Side-chain recognition between a minibinder and a HIT domain-containing protein

The site considered here, on a HIT domain-containing protein from Mollicutes, posed a problem of mixed chemistry. Aliphatic and aromatic side chains lay among histidines, carboxylates and backbone polar groups, many of them on loops. A binder had to cover the nonpolar surface while leaving the polar groups with suitable partners.

The target sequence was: MKDCIFCKIINRELPAHIIYEDNHTLAFLDLHPDSEGHTLVIPKEHSEDFISTTLENIAFVNAAKKHVVRLLDAKLKPKGFNFISNNGAEAFQVVFHYHEHIVPKYVKTEGYIPSKNRVITKDNTQVYELLTK

The starting minibinder, of 84 residues, was: GEDLAAMNDKEQVAYFFRKLKGPIEQLRADFAAAKTNRERNKAMTALLIEVMKTAGGKASSSAMSQFLTKVAEQNPEVADMVKY

Structure prediction before any mutation:
């Protein structure tokens, strides 16, 4: 994809701190990390998001995530990880090339800290009926 | 010429603001014209491409992050986009 920043990184047209690569995937450090070792894992084949990518590429990315987590755990010794995939602009997706974040946690109150603004317009019974009928 | 790799983070941030005045003004114009968050995100990735080209692999990750944070502070309309 000609105007995709991640495609340019895959093609070495833009620099990145690449920490893992196989035939189908690339992993590199996030430019604006939430914590030390914050990593993006992407398929080399361009697709916009989780919904549009193939099951095969999802599988390749998940396998690469295990390799990256082992590396981060061995070298940086975090206490945990958040795995995040933002899909759609309203869900904070900025780069429209399917990717998974691996965000190490060292201290619960630092780094990635989710926040919530609860919006509930239907009870669970109504939602359940919509999803199953 | 300036040697980016010899600069500390503060000097690199100043260098980015000098070199990227045009792209930052283009970002503001694109945000003013944008009708969707998808359009805003594409404008942001255009700026990110220019930052990475200007860095040429020689800037510190801290300086690039500080630059993007300052762009968000000076342009509140882009603040949510800098995090990703």
């Amino acid at each position: 994809m000609k105007d995709c920043i991640f495609c340019k990184i895959i093609n070495r047209e833009l620099p990145a701190h690449i920490i893992y690569e196989d035939n189908h995937t690339l992993a590199f450090l996030d430019l604006h990390p939430d914590s030390e070792g914050h990593t993006l894992v992407i398929p080399k084949e361009h697709s916009e998001d989780f919904i549009s990518t193939t099951l095969e590429n999802i599988a390749f990315v998940n396998a690469a995530k295990k390799h990256v987590v082992r590396l981060l755990d061995a070298k940086l010794k975090p206490k945990g990880f958040n795995f995040i995939s933002n899909n759609g602009a309203e869900a904070f997706q900025v780069v429209f090339h399917y990717h998974e974040h691996i965000v190490p946690k060292y201290v619960k109150t630092e780094g990635y800290i989710p926040s919530k603004n609860r919006v509930i317009t239907k009870d669970n019974t109504q939602v359940y009926e919509l999803l199953t009928k | 010429g300036e040697d980016l790799a010899a600069m500390n983070d503060k000097e690199q941030v100043a260098y980015f603001f000098r070199k990227l005045k045009g792209p930052i003004e283009q970002l503001r114009a694109d945000f003013a014209a944008a009708k969707t968050n998808r359009e805003r995100n594409k404008a942001m990735t255009a700026l990110l491409i220019e930052v990475m080209k200007t860095a040429g692999g020689k800037a510190s990750s801290s300086a690039m992050s500080q630059f993007l944070t300052k762009v968000a502070e000076q342009n509140p309309e882009v603040a949510d986009m800098v995090k990703y």

However plausible they seem, the structures and binding effects described here were computed, and none was measured. Each variant carried one mutation in the binder and was compared with the current lead, initially the starting design.

With S61T, in helix 3, binding was predicted to be comparable. Serine and threonine both only grazed the target's H17 and L31, so the added methyl group apparently had little to act on. The mutation was not kept.

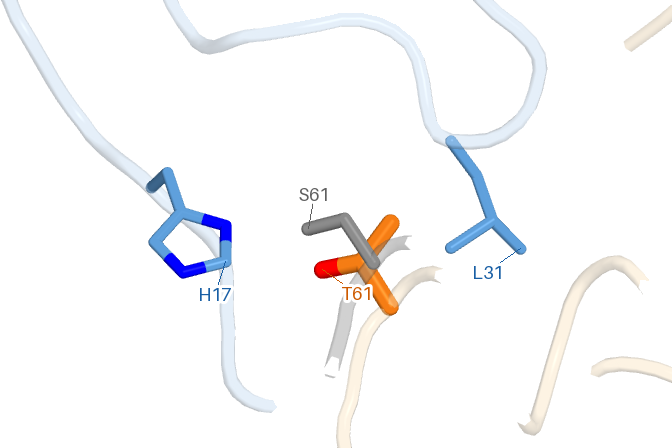
S61T beside target H17 and L31, with the old side chain in gray, the new one in orange and target residues in blue. In every panel, a dashed line is a polar contact in that particular model; the text counts only contacts that most of the models share.

The computed effect of I49V, in helix 2, was neutral. Isoleucine lay against the target's I5 and K8, whereas the shorter valine reached only I5. Elsewhere, the binder's N37 gained packing against target A89 and E90, possibly offsetting the loss. Isoleucine stayed.

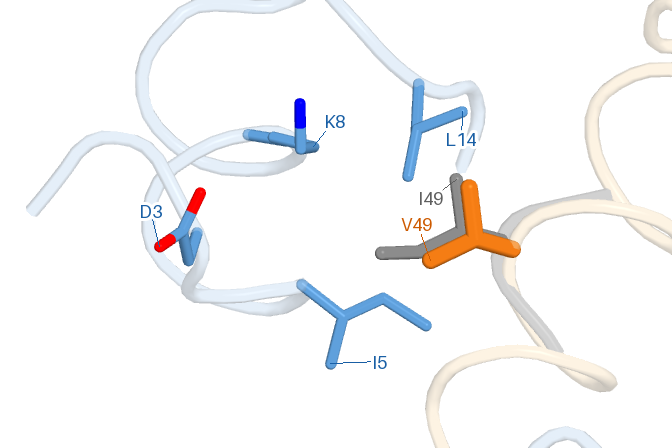
I49V with target D3, I5, K8 and L14.

V82I made predicted binding no different and was set aside. Either side chain, in the binder's terminal loop, rested on the target's H32, so the extra carbon found no new partner. The binder's I49 lost touch with target K8 at no evident cost.

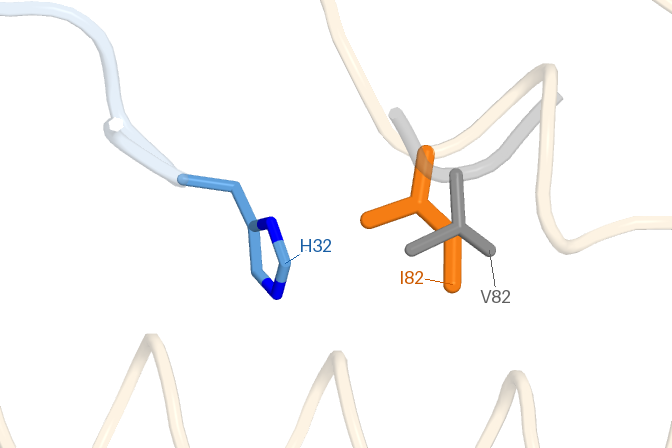
V82I next to target H32.

When R38D was made in helix 2, binding was expected to be poorer. Arginine had formed a salt bridge with the target's E48 and lain against its F96, while the variant could not be placed reliably. Aspartate probably failed because it replaced a long cation with a short anion near a carboxylate. Arginine was retained.

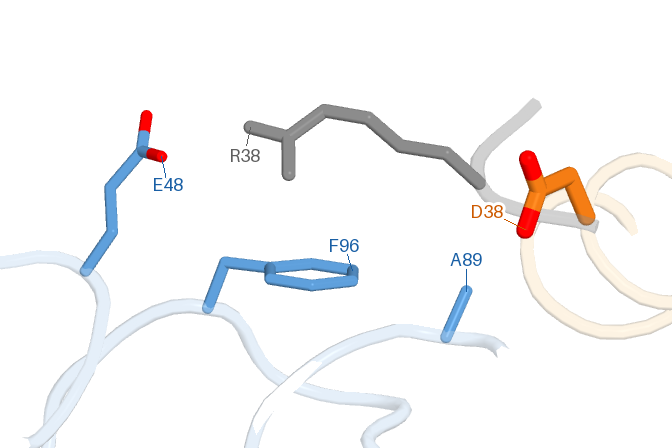
R38D with target E48, A89 and F96.

The effect of T69S on modelled binding was neutral. Both residues offered a hydroxyl from helix 3 and hydrogen-bonded to the target's H32, suggesting that threonine's methyl group was dispensable. The current lead was unchanged.

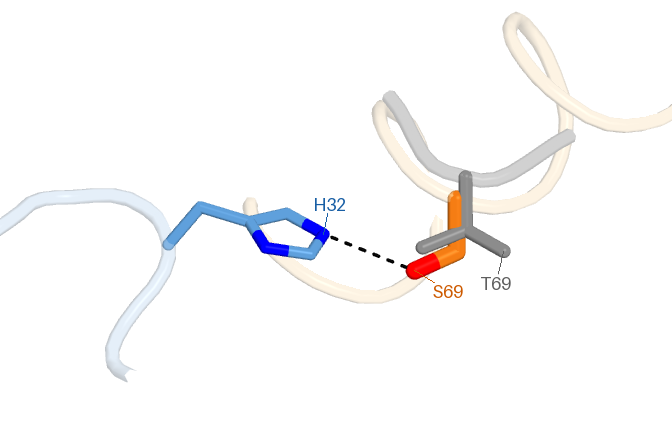
T69S beside target H32.

S61Q left predicted binding about the same and was not adopted. Where serine had scarcely reached the target, glutamine hydrogen-bonded to the backbone of target D30 and L31 and leaned on L31. Polar groups give up bonds to water when they pair, which may explain why the new contacts brought no net gain.

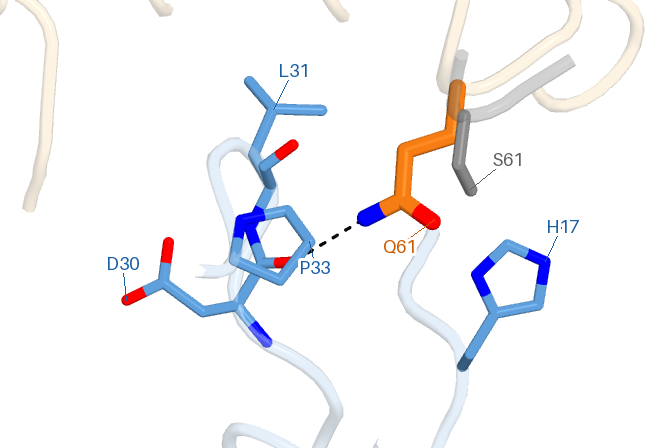
S61Q with target H17, D30, L31 and P33.

With T45F, in helix 2, binding was predicted to be far poorer. Threonine had fitted against the target's V94 and V95, but no dependable bound arrangement emerged for the variant. The likeliest reading was that a phenyl ring exceeded the space available, and threonine remained.

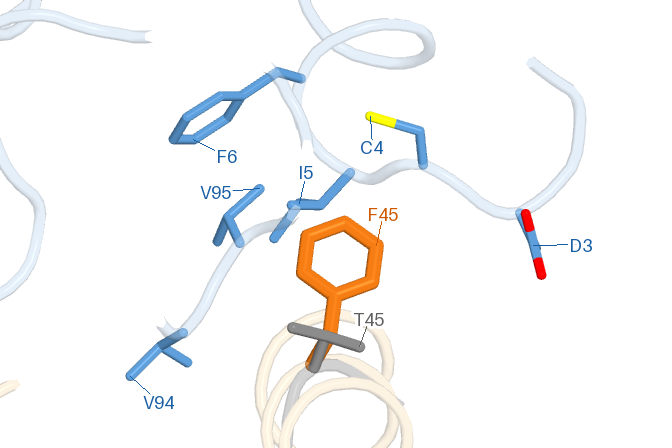
T45F laid onto the earlier design's pose, among target D3, C4, I5, F6, V94 and V95.

The computed effect of Y84W, at the binder's last residue, was neutral. Tyrosine had contacted the target's F92. Tryptophan instead lay among target I5, F6, I9, F28, L31 and L40, with a backbone hydrogen bond to target H99, while the binder's V82 left target H32. The contacts did not explain why so much new packing gave no advantage. Tyrosine was kept.

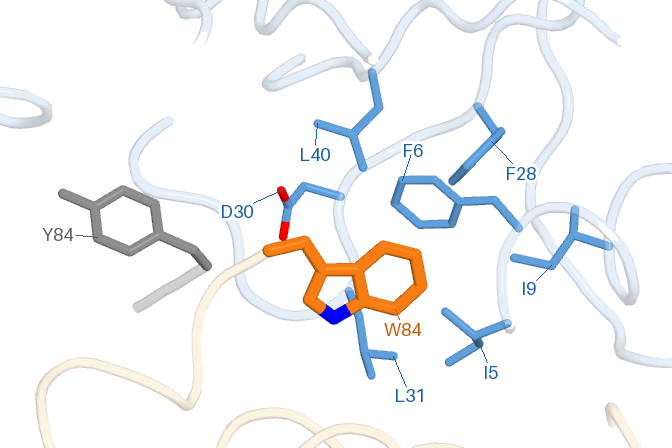
Y84W among target I5, F6, I9, F28, D30, L31 and L40.

M81F, in helix 4, made predicted binding stronger, and this variant became the current lead. Phenylalanine, like methionine, only brushed the target's V94, so the benefit was probably indirect. The binder's M52 gained contact with target P15 and its K83 with target V94, while its V82 exchanged packing on target H32 for a backbone hydrogen bond. Binder I49 lost contact with target K8. The rigid ring may have adjusted how the neighboring terminal loop sat.

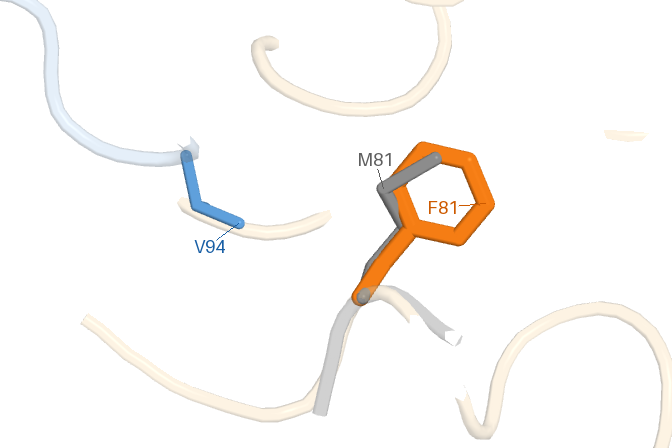
M81F near target V94.

When S65I was introduced into helix 3, binding was expected to be much poorer. Serine had made a backbone hydrogen bond with the target's H32, and the variant's position on the target was uncertain. Such a close approach plausibly left no room for a bulkier, branched side chain. Serine stayed.

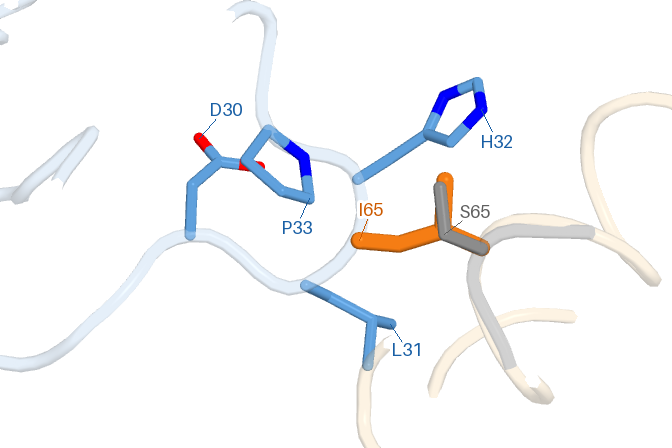
S65I laid onto the earlier design's pose, with target D30, L31, H32 and P33.

The predicted effect of M52L, in helix 2, was strongly favorable, and it joined M81F in the current lead. Methionine had touched the target's I5, I9, L14 and P15, and leucine traded I9 for L31 while keeping the others. Binder T45 also gained packing on target V95, binder I49 reached target L14, and binder K83 hydrogen-bonded to the backbone of target F92. Leucine is more compact and less flexible than methionine, and it may have seated the helix better on this aliphatic patch.

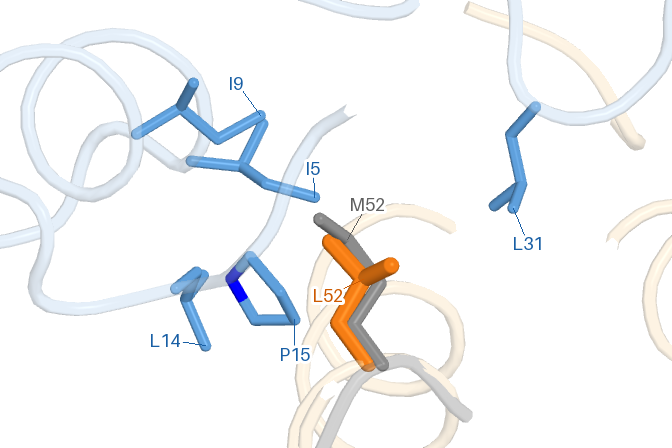
M52L among target I5, I9, L14, P15 and L31.

N41A, also in helix 2, made computed binding stronger and was carried forward. Alanine gave up asparagine's hydrogen bond to the backbone of target Q93 but still met target V94 and F96. The binder's N37 settled against target A89 and E90, and its S65 gained a hydrogen bond to target H32. Meanwhile, binder T69 and V82 lost their bonds to that histidine, and binder K83 lost packing on target F92. A small side chain seemingly allowed a fit worth more than the bonds surrendered.

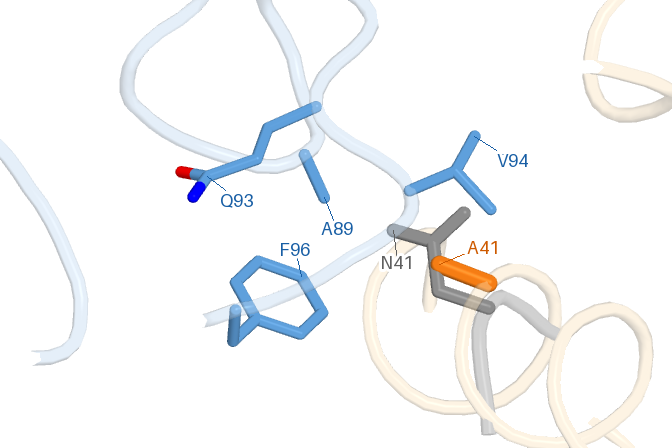
N41A with target A89, Q93, V94 and F96.

With K42I, binding was predicted to be comparable. This helix 2 position merely skimmed the target's F96 with either residue, so neither charge nor hydrophobicity appeared to matter much there. Lysine was retained.

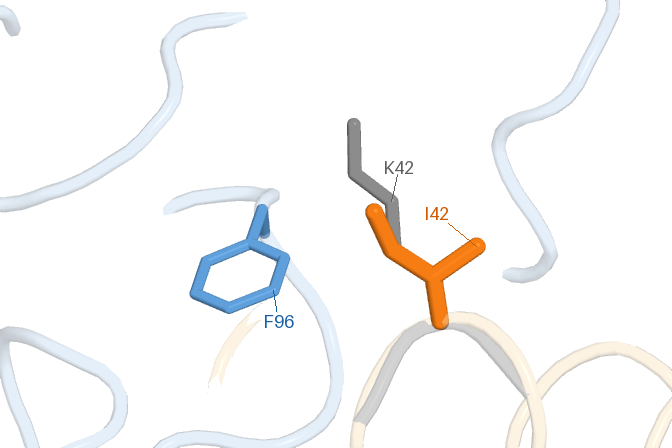
K42I near target F96.

The effect of Y84L on modelled binding was detrimental. In the current lead, the terminal tyrosine had shifted from its starting location to lie against the target's F6, F28, D30, L31 and L40. Leucine added a backbone hydrogen bond to target H99 but no longer reached F28 or D30. Binder T45 exchanged packing on target V94 and V95 for contact with target I5 and a hydrogen bond to the V94 backbone, and binder K83 lost its bond to target F92. Leucine probably filled the site less well than an aromatic ring, and it was not kept.

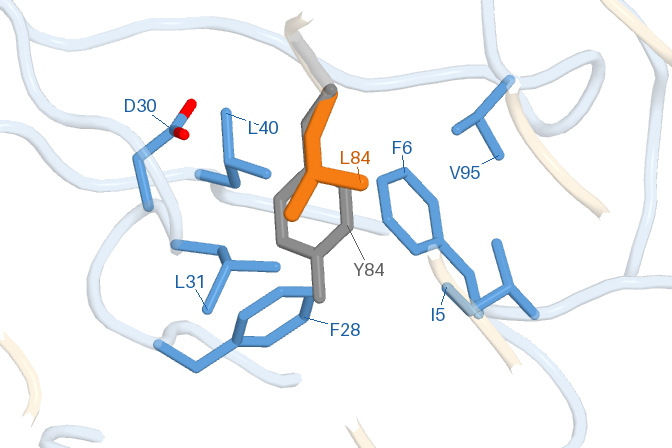
Y84L among target I5, F6, F28, D30, L31, L40 and V95.

A41E made predicted binding far weaker. Glutamate still touched the target's V94 and F96, but binder N37 lost its packing on target A89 and E90, and binder T45 lost target V94. The bonds from binder T69 and V82 to target H32 returned, as did packing of binder K83 on target F92, without compensating. Added bulk and a charge beside nonpolar groups were both plausible causes. Alanine remained.

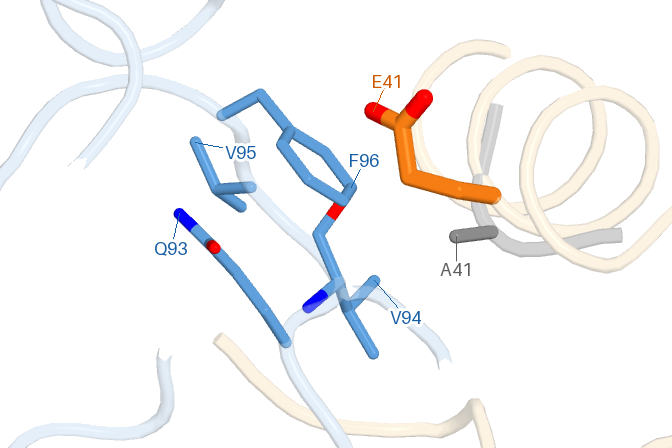
A41E with target Q93, V94, V95 and F96.

When A41K was made, binding was also expected to be far poorer. Lysine kept alanine's partners, reached the target's A89 and Q93, and hydrogen-bonded to the Q93 backbone. Binder T45 gained target I5, and binder T69 and V82 bonded to target H32. However, binder N37 again lost its packing on target A89 and E90, and binder M44 left target V94. Since both charges fared badly and alanine also outranked neutral asparagine, the position seemed to need a small, uncharged residue. The current lead stood.

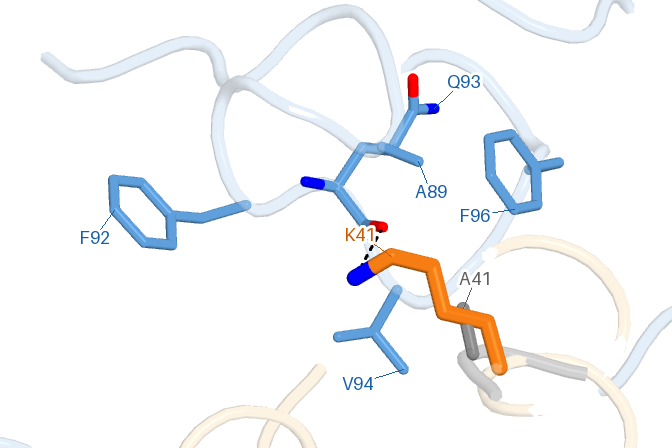
A41K with target A89, F92, Q93, V94 and F96.

The best design of the series was N41A/M52L/M81F, which had a confidently modelled interface and was predicted to bind far better than the start. Its sequence was: GEDLAAMNDKEQVAYFFRKLKGPIEQLRADFAAAKTNRERAKAMTALLIEVLKTAGGKASSSAMSQFLTKVAEQNPEVADFVKY

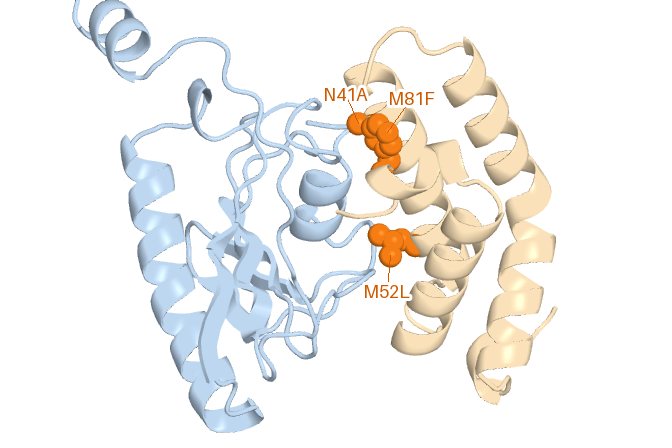
The whole final complex, with the target in pale blue, the binder in pale orange and the side chains of N41A/M52L/M81F as orange spheres.

Overall, the predictions favored a binder whose helix 2 carried compact side chains: alanine at 41 against target V94 and F96, threonine at 45 against target V94 and V95, and leucine at 52 on the target patch of I5, L14, P15 and L31. They also favored arginine at 38 opposite target E48, a small serine at 65 beside target H32, phenylalanine at 81 and an aromatic residue at 84. Binder positions 42, 49, 61, 69 and 82 tolerated the replacements tried. The changes to avoid, by these predictions, were an acid at 38, bulk at 45 or 65, a long charged side chain at 41 and loss of the ring at 84.